Target: IPExxxVDY family protein, from Bacteroidota (possibly one domain of it): MQSLFTAEELELSYPIIHGVVSSSHPVTLGFVLSQHPDFDVELYDDVVNYSKDSLHVAYRIKYLEDDTKCLLIKNKGTKELLYKKYKQVDYLICAMNEEEINTEIIEIIRKLSGIMICFALDNPNQKEILNFMQLQ

Starting binder, a nanobody (VHH) numbered sequentially along the chain: DVQLVESGGGLVQAGGSLGLSCAASGTTLRIYAAGWYRQAPGKQREMVATSKGDGTLDYADSAKGRFTISRDNAKNTVYLQMNSLKPEDTAVYYCNYYLGPSLGPFDRYWGQGTQVTVSS

Predicted starting complex, target first:
Amino acid sequence: MQSLFTAEELELSYPIIHGVVSSSHPVTLGFVLSQHPDFDVELYDDVVNYSKDSLHVAYRIKYLEDDTKCLLIKNKGTKELLYKKYKQVDYLICAMNEEEINTEIIEIIRKLSGIMICFALDNPNQKEILNFMQLQ
Amino acid sequence: DVQLVESGGGLVQAGGSLGLSCAASGTTLRIYAAGWYRQAPGKQREMVATSKGDGTLDYADSAKGRFTISRDNAKNTVYLQMNSLKPEDTAVYYCNYYLGPSLGPFDRYWGQGTQVTVSS
């Protein structure tokens, strides 16, 4: 289902997306995340790109200290990359429900076994943001 | 053309040591992150040791206390010192680099592998 919000309406609540580089399979990464005592992790519905022809595996991560949540989304889907500018990025950490990501979540993920690089990505431009609007 | 060349593999008796190296040539880009992975016959490739983008080190449980990863950024070279080797360490060892400008995009590269065989 498409978001009811336009790209302009999301700009004020549009949080930084982080890229994760890892050789771990999505199932293995989900397990490593779920083993961390500060996270409650569950498989999320596949994220669908704007064109509705690519499905992307996703996990919801809840930070137990403050109940904030984010999504870990596989960048390469069934047909295309969700964030095409960053083809080297294996996973995207995205805010959901207009919440900013607690930076402690990012620091925890960066230290996990199998995570090579975790870094802030440039903000999506108007075309790129279409793939992310439904997450708010 | 970027090439990663592993060296230092070979045959060693259990309890022995080997030092692996992996040099990147054909580039002046810096190492963002690097790692050593291994694959035994019939097994999936597994992480052994990594030097992450933030400078921290990560080791597989099977390698902790026995293996040490290090790198020399001036030479674009990554090392794996393997001590107290066991027959279960027998595998082809691959290096993996993430190379790029300081804050820009990077690319992922794999070496062709070097055989390590540990005899009892």
């Amino acid at each position: 289902m498409q978001s009811l919000f336009t790209a302009e309406e999301l700009e004020l609540s549009y949080p930084i997306i982080h890229g994760v580089v890892s050789s771990s399979h999505p199932v293995t990464l989900g397990f490593v995340l779920s083993q961390h005592p500060d996270f409650d992790v569950e498989l999320y519905d596949d994220v669908v790109n704007y064109s509705k022809d690519s499905l992307h595996v996703a996990y919801r991560i809840k930070y137990l200290e403050d109940d904030t949540k984010c999504l870990l989304i596989k960048n390469k889907g069934t047909k295309e990359l969700l964030y095409k500018k960053y083809k080297q990025v294996d996973y995207l950490i995205c805010a959901m429900n207009e919440e900013e990501i607690n930076t402690e979540i990012i620091e925890i993920i960066r230290k996990l076994s199998g995570i090579m690089i975790c870094f802030a990505l440039d903000n999506p431009n108007q075309k790129e943001i279409l793939n992310f609007m439904q997450l708010q | 053309d970027v090439q990663l060349v592993e060296s230092g593999g070979g045959l060693v008796q259990a309890g022995g040591s080997l030092g692996l190296s992996c040099a990147a040539s054909g580039t002046t880009l810096r190492i963002y992150a690097a790692g050593w992975y291994r694959q035994a016959p019939g097994k999936q490739r597994e992480m052994v040791a990594t030097s992450k983008g933030d400078g921290t080190l990560d080791y597989a449980d099977s390698a902790k206390g026995r293996f040490t990863i290090s790198r020399d950024n001036a030479k674009n070279t990554v090392y794996l010192q393997m001590n107290s080797l066991k027959p279960e360490d027998t595998a082809v060892y691959y290096c993996n680099y993430y190379l790029g400008p300081s804050l820009g995009p990077f690319d992922r590269y794999w070496g062709q592998g070097t055989q390590v065989t540990v005899s009892s």

Everything said here about binding comes from computation: both the structures and the outcomes are predicted, and nothing has been measured.

## Mutant 1: P105N

This mutation sits in CDR3 of the binder. In the starting design, P105 only just reaches Q88 of the target, so it contributes little direct contact.

P105N, compared with the parent sequence, is predicted to enhance affinity for the target. N105 still makes only a marginal contact with target Q88. The visible change is next door, where the backbone of binder G104 now hydrogen-bonds to Q88. A plausible reading is that the benefit comes through this neighbor rather than through the asparagine side chain. P105N is carried forward into the parent sequence.

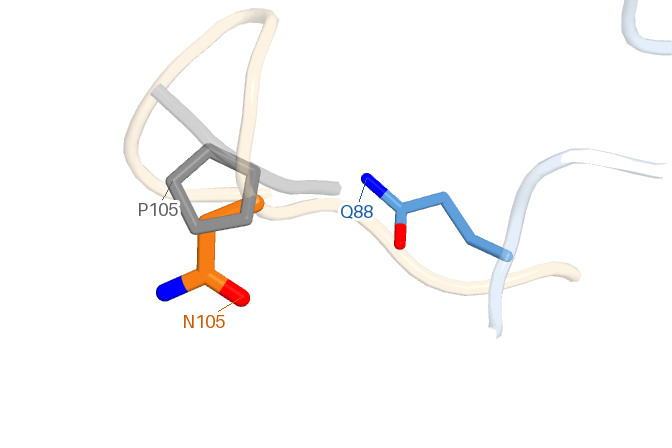
Close-up of P105N with target residue Q88; the old side chain is gray, the new one orange and the target blue. The close-ups each come from a single predicted structure, whose polar contacts are dashed; the text goes by what most predictions agree on, which may be fewer bonds.

## Mutant 2: F106R/R108T

Both mutations are in CDR3. In the parent sequence, F106 packs against V21, Q88, I117 and F119 of the target, a mostly greasy patch. R108 forms a salt bridge with target D90.

If F106R/R108T is tested, it should come out far behind the parent sequence. The model doesn't settle on a pose it can be trusted for, so the new contacts of R106 and T108 can't be read. The likely problem is chemical mismatch: a charged side chain replaces an aromatic one at a greasy patch, while threonine has no charge to offer D90. The two changes come together, so this mutant can't say which costs more. The parent sequence is unchanged.

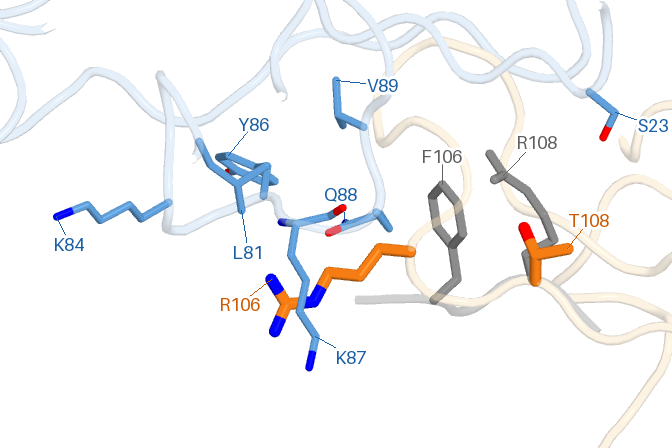
Close-up of F106R/R108T, laid onto the earlier design's pose, with target residues including S23, Y86, Q88 and V89.

## Mutant 3: S51M

S51 is in CDR2 of the binder, where it has only a slight contact with target M116.

The S51M substitution is predicted to be roughly neutral with respect to affinity for the target. M51 does no more with M116 than serine does, despite being larger and greasier. Elsewhere, binder D58 loses its packing on S113 and its hydrogen bond to the backbone of G114, and binder N96 loses a hydrogen bond to S23. Those losses would suggest a weaker binder, so the contacts don't explain the near-tie. The parent sequence keeps S51.

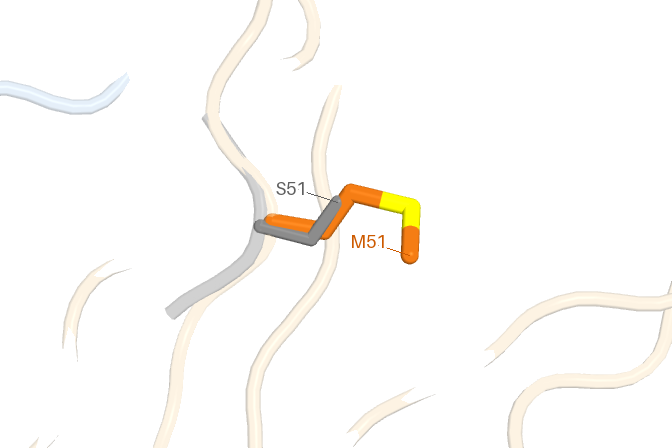
Close-up of S51M, with no target residue close enough to be drawn.

## Mutant 4: D54Y

D54 is also in CDR2. It packs on target R110, with another basic residue, K111, next in the target's chain.

D54Y, compared with the parent sequence, is predicted to reduce affinity for the target. Y54 still packs on R110, so contact alone isn't the issue. Three hydrogen bonds disappear elsewhere: binder D58 to the backbone of G114, and binder N96 and Y98 to S23. One likely reason for the drop is that tyrosine removes a negative charge from a basic part of the target. D54 stays.

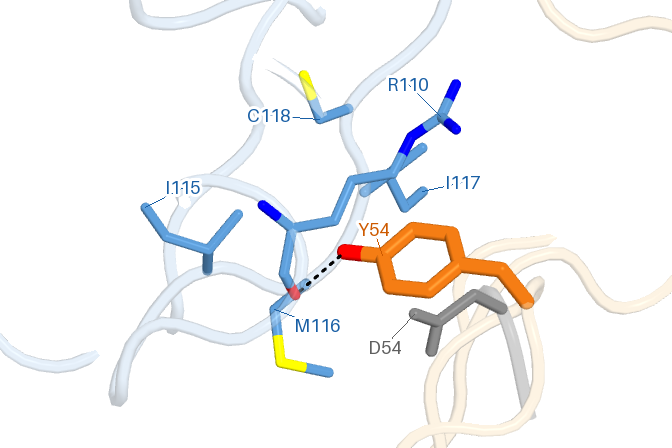
Close-up of D54Y with target residues R110, I115, M116, I117 and C118.

## Mutant 5: D58S/L103S

D58, in CDR2, hydrogen-bonds to target S113, packs on it, and also hydrogen-bonds to the backbone of G114. L103, in CDR3, packs on target F119.

If D58S/L103S is tested, it should come out far behind the parent sequence. S58 is left with weak contacts to K111 and S113, and S103 has no lasting contact with the target. Binder R108 gains a hydrogen bond to the backbone of Q88, which evidently doesn't make up for the rest. Serine is smaller than either original residue, so lost reach is a reasonable explanation at both positions, but the pair can't show how the damage is divided. Neither mutation is kept.

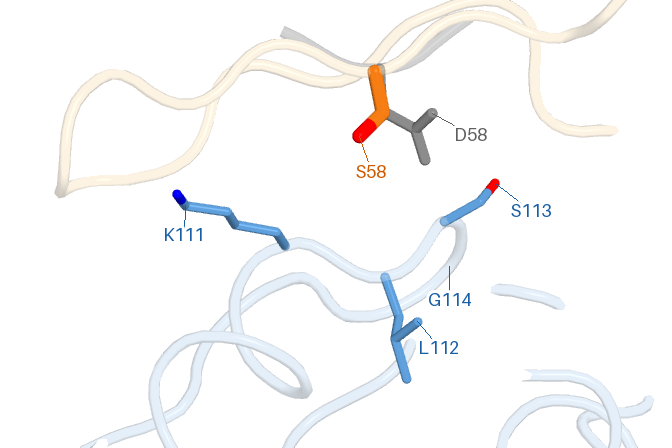
Close-up of D58S with target residues K111, L112, S113 and G114.

## Mutant 6: Y32N/D107E

Y32 is in CDR1 and only grazes target I117. D107 is in CDR3 and has no steady contact with the target.

The Y32N/D107E substitution is predicted to be about neutral with respect to affinity for the target. N32 loses the slight contact with I117, while E107 comes just within reach of Q88. Around them, binder L103 now packs on I117 and R108 hydrogen-bonds to the backbone of Q88, but the backbone hydrogen bond from G104 to Q88 is lost. The simplest inference is that neither original side chain is doing much at the interface, although opposite effects could also cancel. The parent sequence stays as it is.

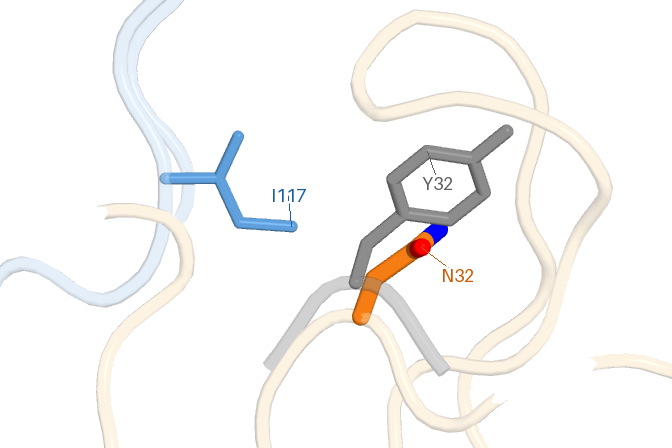
Close-up of Y32N with target residue I117.

## Mutant 7: G53S/N105D

G53 is in CDR2, where its backbone pairs with the backbone of target M116. N105, the CDR3 residue brought in by the first mutant, has its marginal contact with Q88.

G53S/N105D, compared with the parent sequence, is predicted to more or less preserve affinity for the target. S53 keeps the backbone pairing, and its side chain adds a hydrogen bond to the backbone of M116 and packing on I117. D105 touches Q88 as lightly as N105 does. The extra serine contacts bring no predicted gain; N105D may be offsetting them, but nothing here separates the two. The parent sequence keeps G53 and N105.

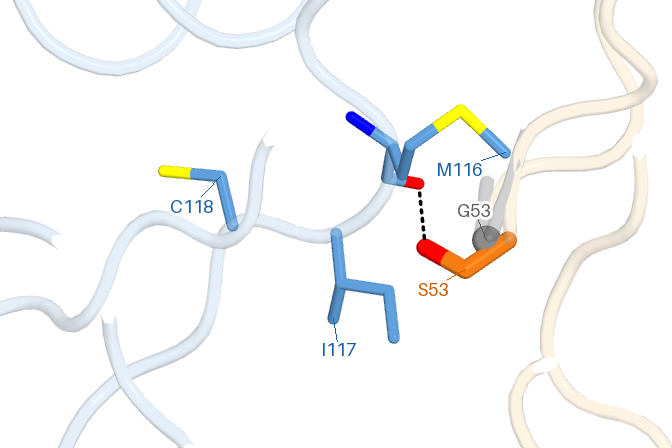
Close-up of G53S with target residues M116, I117 and C118.

## Mutant 8: G53H/G104Q

Here G53 changes again, this time together with G104 in CDR3. G53 offers its backbone pairing with target M116, and G104 offers a backbone hydrogen bond to Q88. Neither glycine has a side chain to add.

If G53H/G104Q is tested, it should come out ahead of the parent sequence. H53 keeps the pairing with M116 and packs on I117. Q104 keeps the backbone hydrogen bond to Q88 and packs on Y86. There is a cost at target S23, which loses packing from binder Y37 and hydrogen bonds from N96 and Y98. The likely benefit is added side-chain surface at two places where the backbone is already well placed, with credit shared between the mutations. Both are carried forward, alongside P105N.

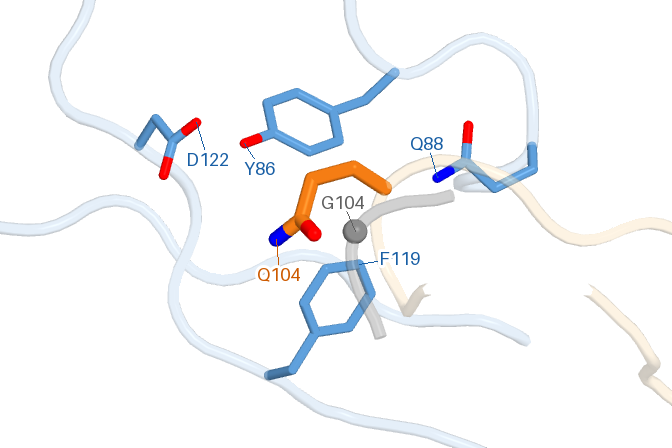
Close-up of G104Q with target residues Y86, Q88, F119 and D122.

## Mutant 9: L103P/R108E

Both positions are in CDR3. L103 packs on target F119 and makes a backbone hydrogen bond to Q88. R108 holds its salt bridge with D90.

The L103P/R108E substitution is predicted to greatly reduce affinity for the target. P103 retains both of leucine's listed contacts, but E108 has no stable contact at all. Binder Q104 swaps its backbone hydrogen bond to Q88 for a hydrogen bond to D122. The charge reversal is the natural suspect, since glutamate and target D90 are both negative and should repel, but the proline can't be cleared because it is never tried alone. The parent sequence keeps L103 and R108.

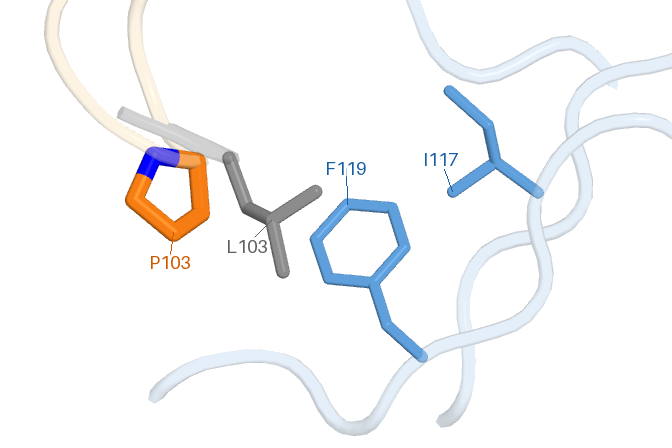
Close-up of L103P with target residues I117 and F119.

## Mutant 10: R30E

R30 is in CDR1 and has no steady contact with the target. The mutation reverses its charge.

R30E, compared with the parent sequence, is predicted to strongly reduce affinity for the target. The model gives no reliable placement for this mutant, so there are no new contacts to interpret. Since R30 isn't touching the target to begin with, the contacts don't explain the size of the drop. The useful point is that a position away from the interface isn't automatically safe to change. R30 stays.

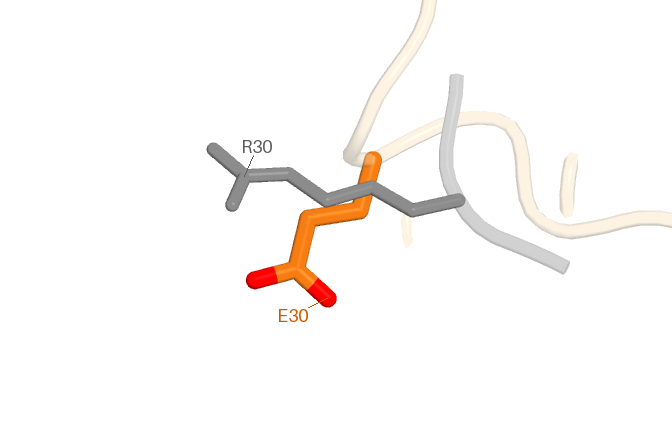
Close-up of R30E, laid onto the earlier design's pose, with no target residue close enough to be drawn.

## Mutant 11: H53S/N105D

This mutant puts serine at position 53 and aspartate at 105 again, now in a parent sequence that carries H53 and Q104. H53 pairs through its backbone with target M116 and packs on I117, while N105 lightly touches Q88.

If H53S/N105D is tested, it should come out behind the parent sequence. S53 keeps the pairing and the packing on I117, and gains a side-chain hydrogen bond to the backbone of M116. D105 still makes only a slight contact with Q88, and binder Y37 regains packing on S23. On a contact list this looks like an improvement, so the contacts don't account for the loss. Histidine's larger surface may matter, but N105D could equally contribute. H53 and N105 both stay.

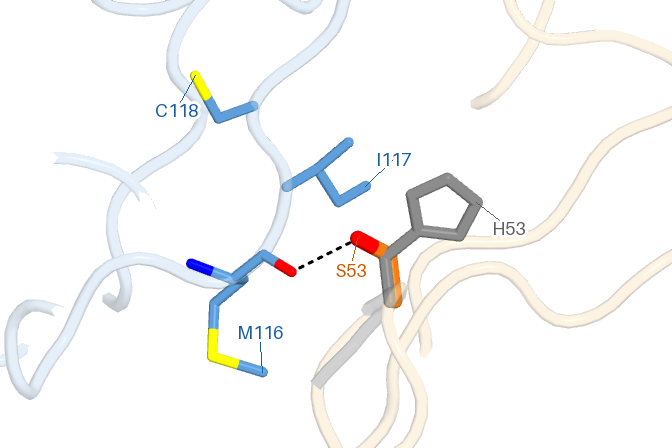
Close-up of H53S with target residues M116, I117 and C118.

## Mutant 12: L29Y

L29 is in CDR1 and has no steady contact with the target.

The L29Y substitution is predicted to be close to neutral with respect to affinity for the target. Y29 doesn't make a steady contact either, and no other contact changes. That fits a side chain that plays little part in binding, whether leucine or tyrosine. The parent sequence keeps L29.

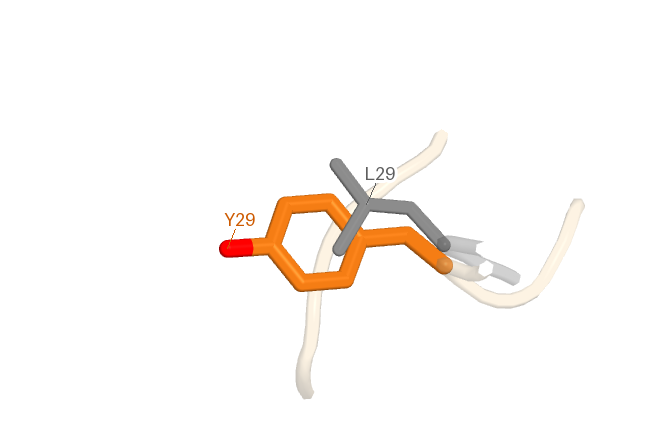
Close-up of L29Y, with no target residue close enough to be drawn.

## Mutant 13: F106Y

F106 is back in play, this time on its own. In the current parent sequence, this CDR3 residue packs on V21, Q88 and I117 of the target. The mutation keeps the aromatic ring and adds a hydroxyl group.

F106Y, compared with the parent sequence, is predicted to severely reduce affinity for the target. No trustworthy pose comes out of the model, so the contacts of Y106 stay unknown. The likely reason is the added polarity on a side chain that faces a largely greasy patch. Because this is a single mutation, the predicted loss belongs to position 106 alone. F106 stays.

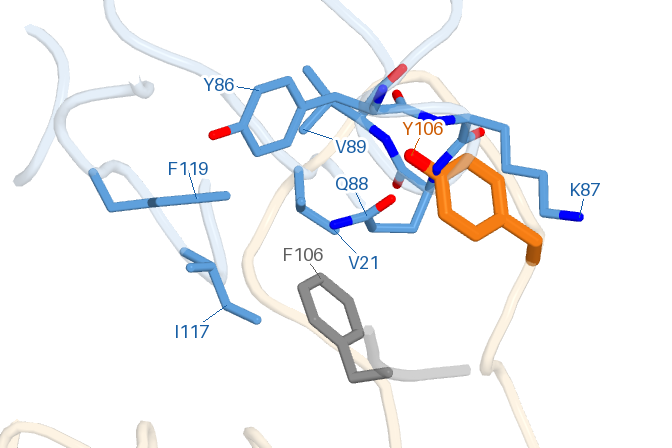
Close-up of F106Y, laid onto the earlier design's pose, with target residues including V21, Q88, I117 and F119.

## Mutant 14: A33P/D54F

A33, in CDR1, packs on target M116 and I117. D54, in CDR2, packs on R110.

If A33P/D54F is tested, it should come out far behind the parent sequence. P33 packs on the same two residues as alanine, but F54 has no steady contact with the target. The disruption spreads: binder H53 loses both its backbone pairing with M116 and its packing on I117, and L103 loses its backbone hydrogen bond to Q88. Binder Y37 does gain packing on S23. As with tyrosine at 54, phenylalanine removes the negative charge near the target's basic residues, which probably hurts, though the proline may share the blame. Neither mutation is kept.

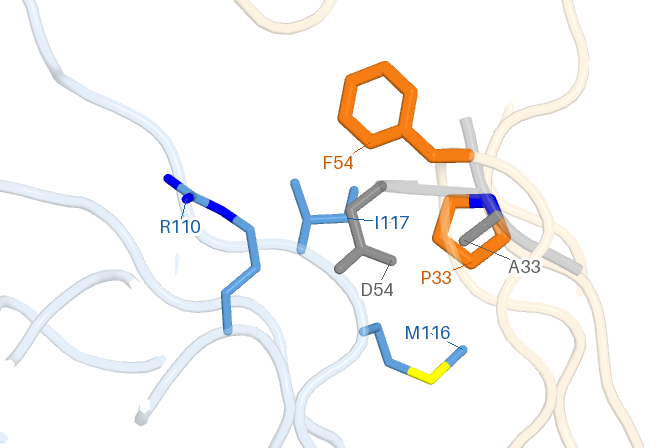
Close-up of A33P/D54F with target residues R110, M116 and I117.

## Mutant 15: A34M/L99V

A34 is in CDR1 and barely reaches target M116. L99 is in CDR3 and has no steady contact with the target.

The A34M/L99V substitution is predicted to enhance affinity for the target. M34 has no more than a slight contact with M116, and V99 still has none. The gains are elsewhere: binder Y37 packs on S23, Q44 packs on H25, and Y98 hydrogen-bonds to S23. Binder A33 loses its packing on I117. The effect therefore looks indirect, perhaps through how these differently sized side chains sit within the binder, and it can't be assigned to either one. Both mutations are carried forward.

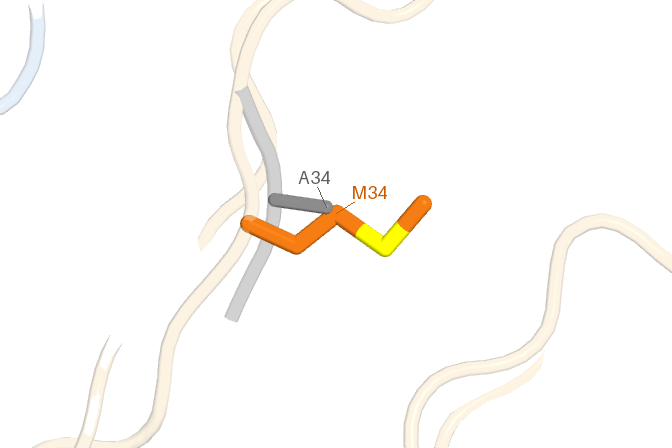
Close-up of A34M, with no target residue close enough to be drawn.

## Where the sequence ends up

This last mutant is the overall best, and is predicted to bind far better than the starting design. It carries A34M, G53H, L99V, G104Q and P105N.

Final binder: DVQLVESGGGLVQAGGSLGLSCAASGTTLRIYAMGWYRQAPGKQREMVATSKHDGTLDYADSAKGRFTISRDNAKNTVYLQMNSLKPEDTAVYYCNYYVGPSLQNFDRYWGQGTQVTVSS

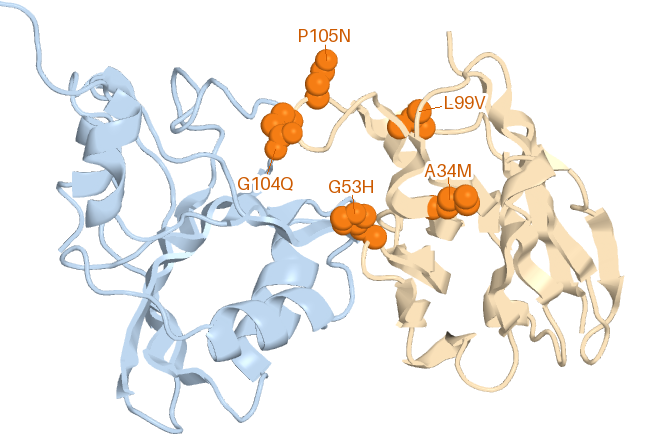
The whole final complex, with the target in pale blue, the binder in pale orange and the side chains that differ from the start as orange spheres.

## What this target wants from a binder

The predictions favor a phenylalanine at 106, facing the greasy patch around target V21, I117 and F119. Tyrosine alone is enough to cause a large predicted loss, and arginine fails too, in a pair. Avoid polarity or charge here.

They also favor charges that match the target. Keep a positive side chain at 108, opposite D90; threonine and glutamate both appear in mutants that do far worse, though never alone. Keep an acid at 54, near R110 and K111: tyrosine is worse by itself, and phenylalanine is part of a much worse pair. Aspartate at 58, bonded to S113 and G114, also looks valuable, although its only test includes L103S.

At 53, the backbone pairing with M116 matters most clearly as a shared feature of the better designs. Histidine looks like the best side chain tried there, but always alongside another change. Glutamine at 104 and asparagine at 105 are favored too, the first only as part of a pair. Leucine at 103 is best left alone, since both replacements sit in failed pairs.

Positions 29 and 51 tolerate the single changes tried. Position 30 doesn't tolerate glutamate, despite lacking target contact. K52, which hydrogen-bonds to the backbone of R110, K111, L112 and I115, is never varied; its contacts argue for keeping it, but that remains untested even in prediction.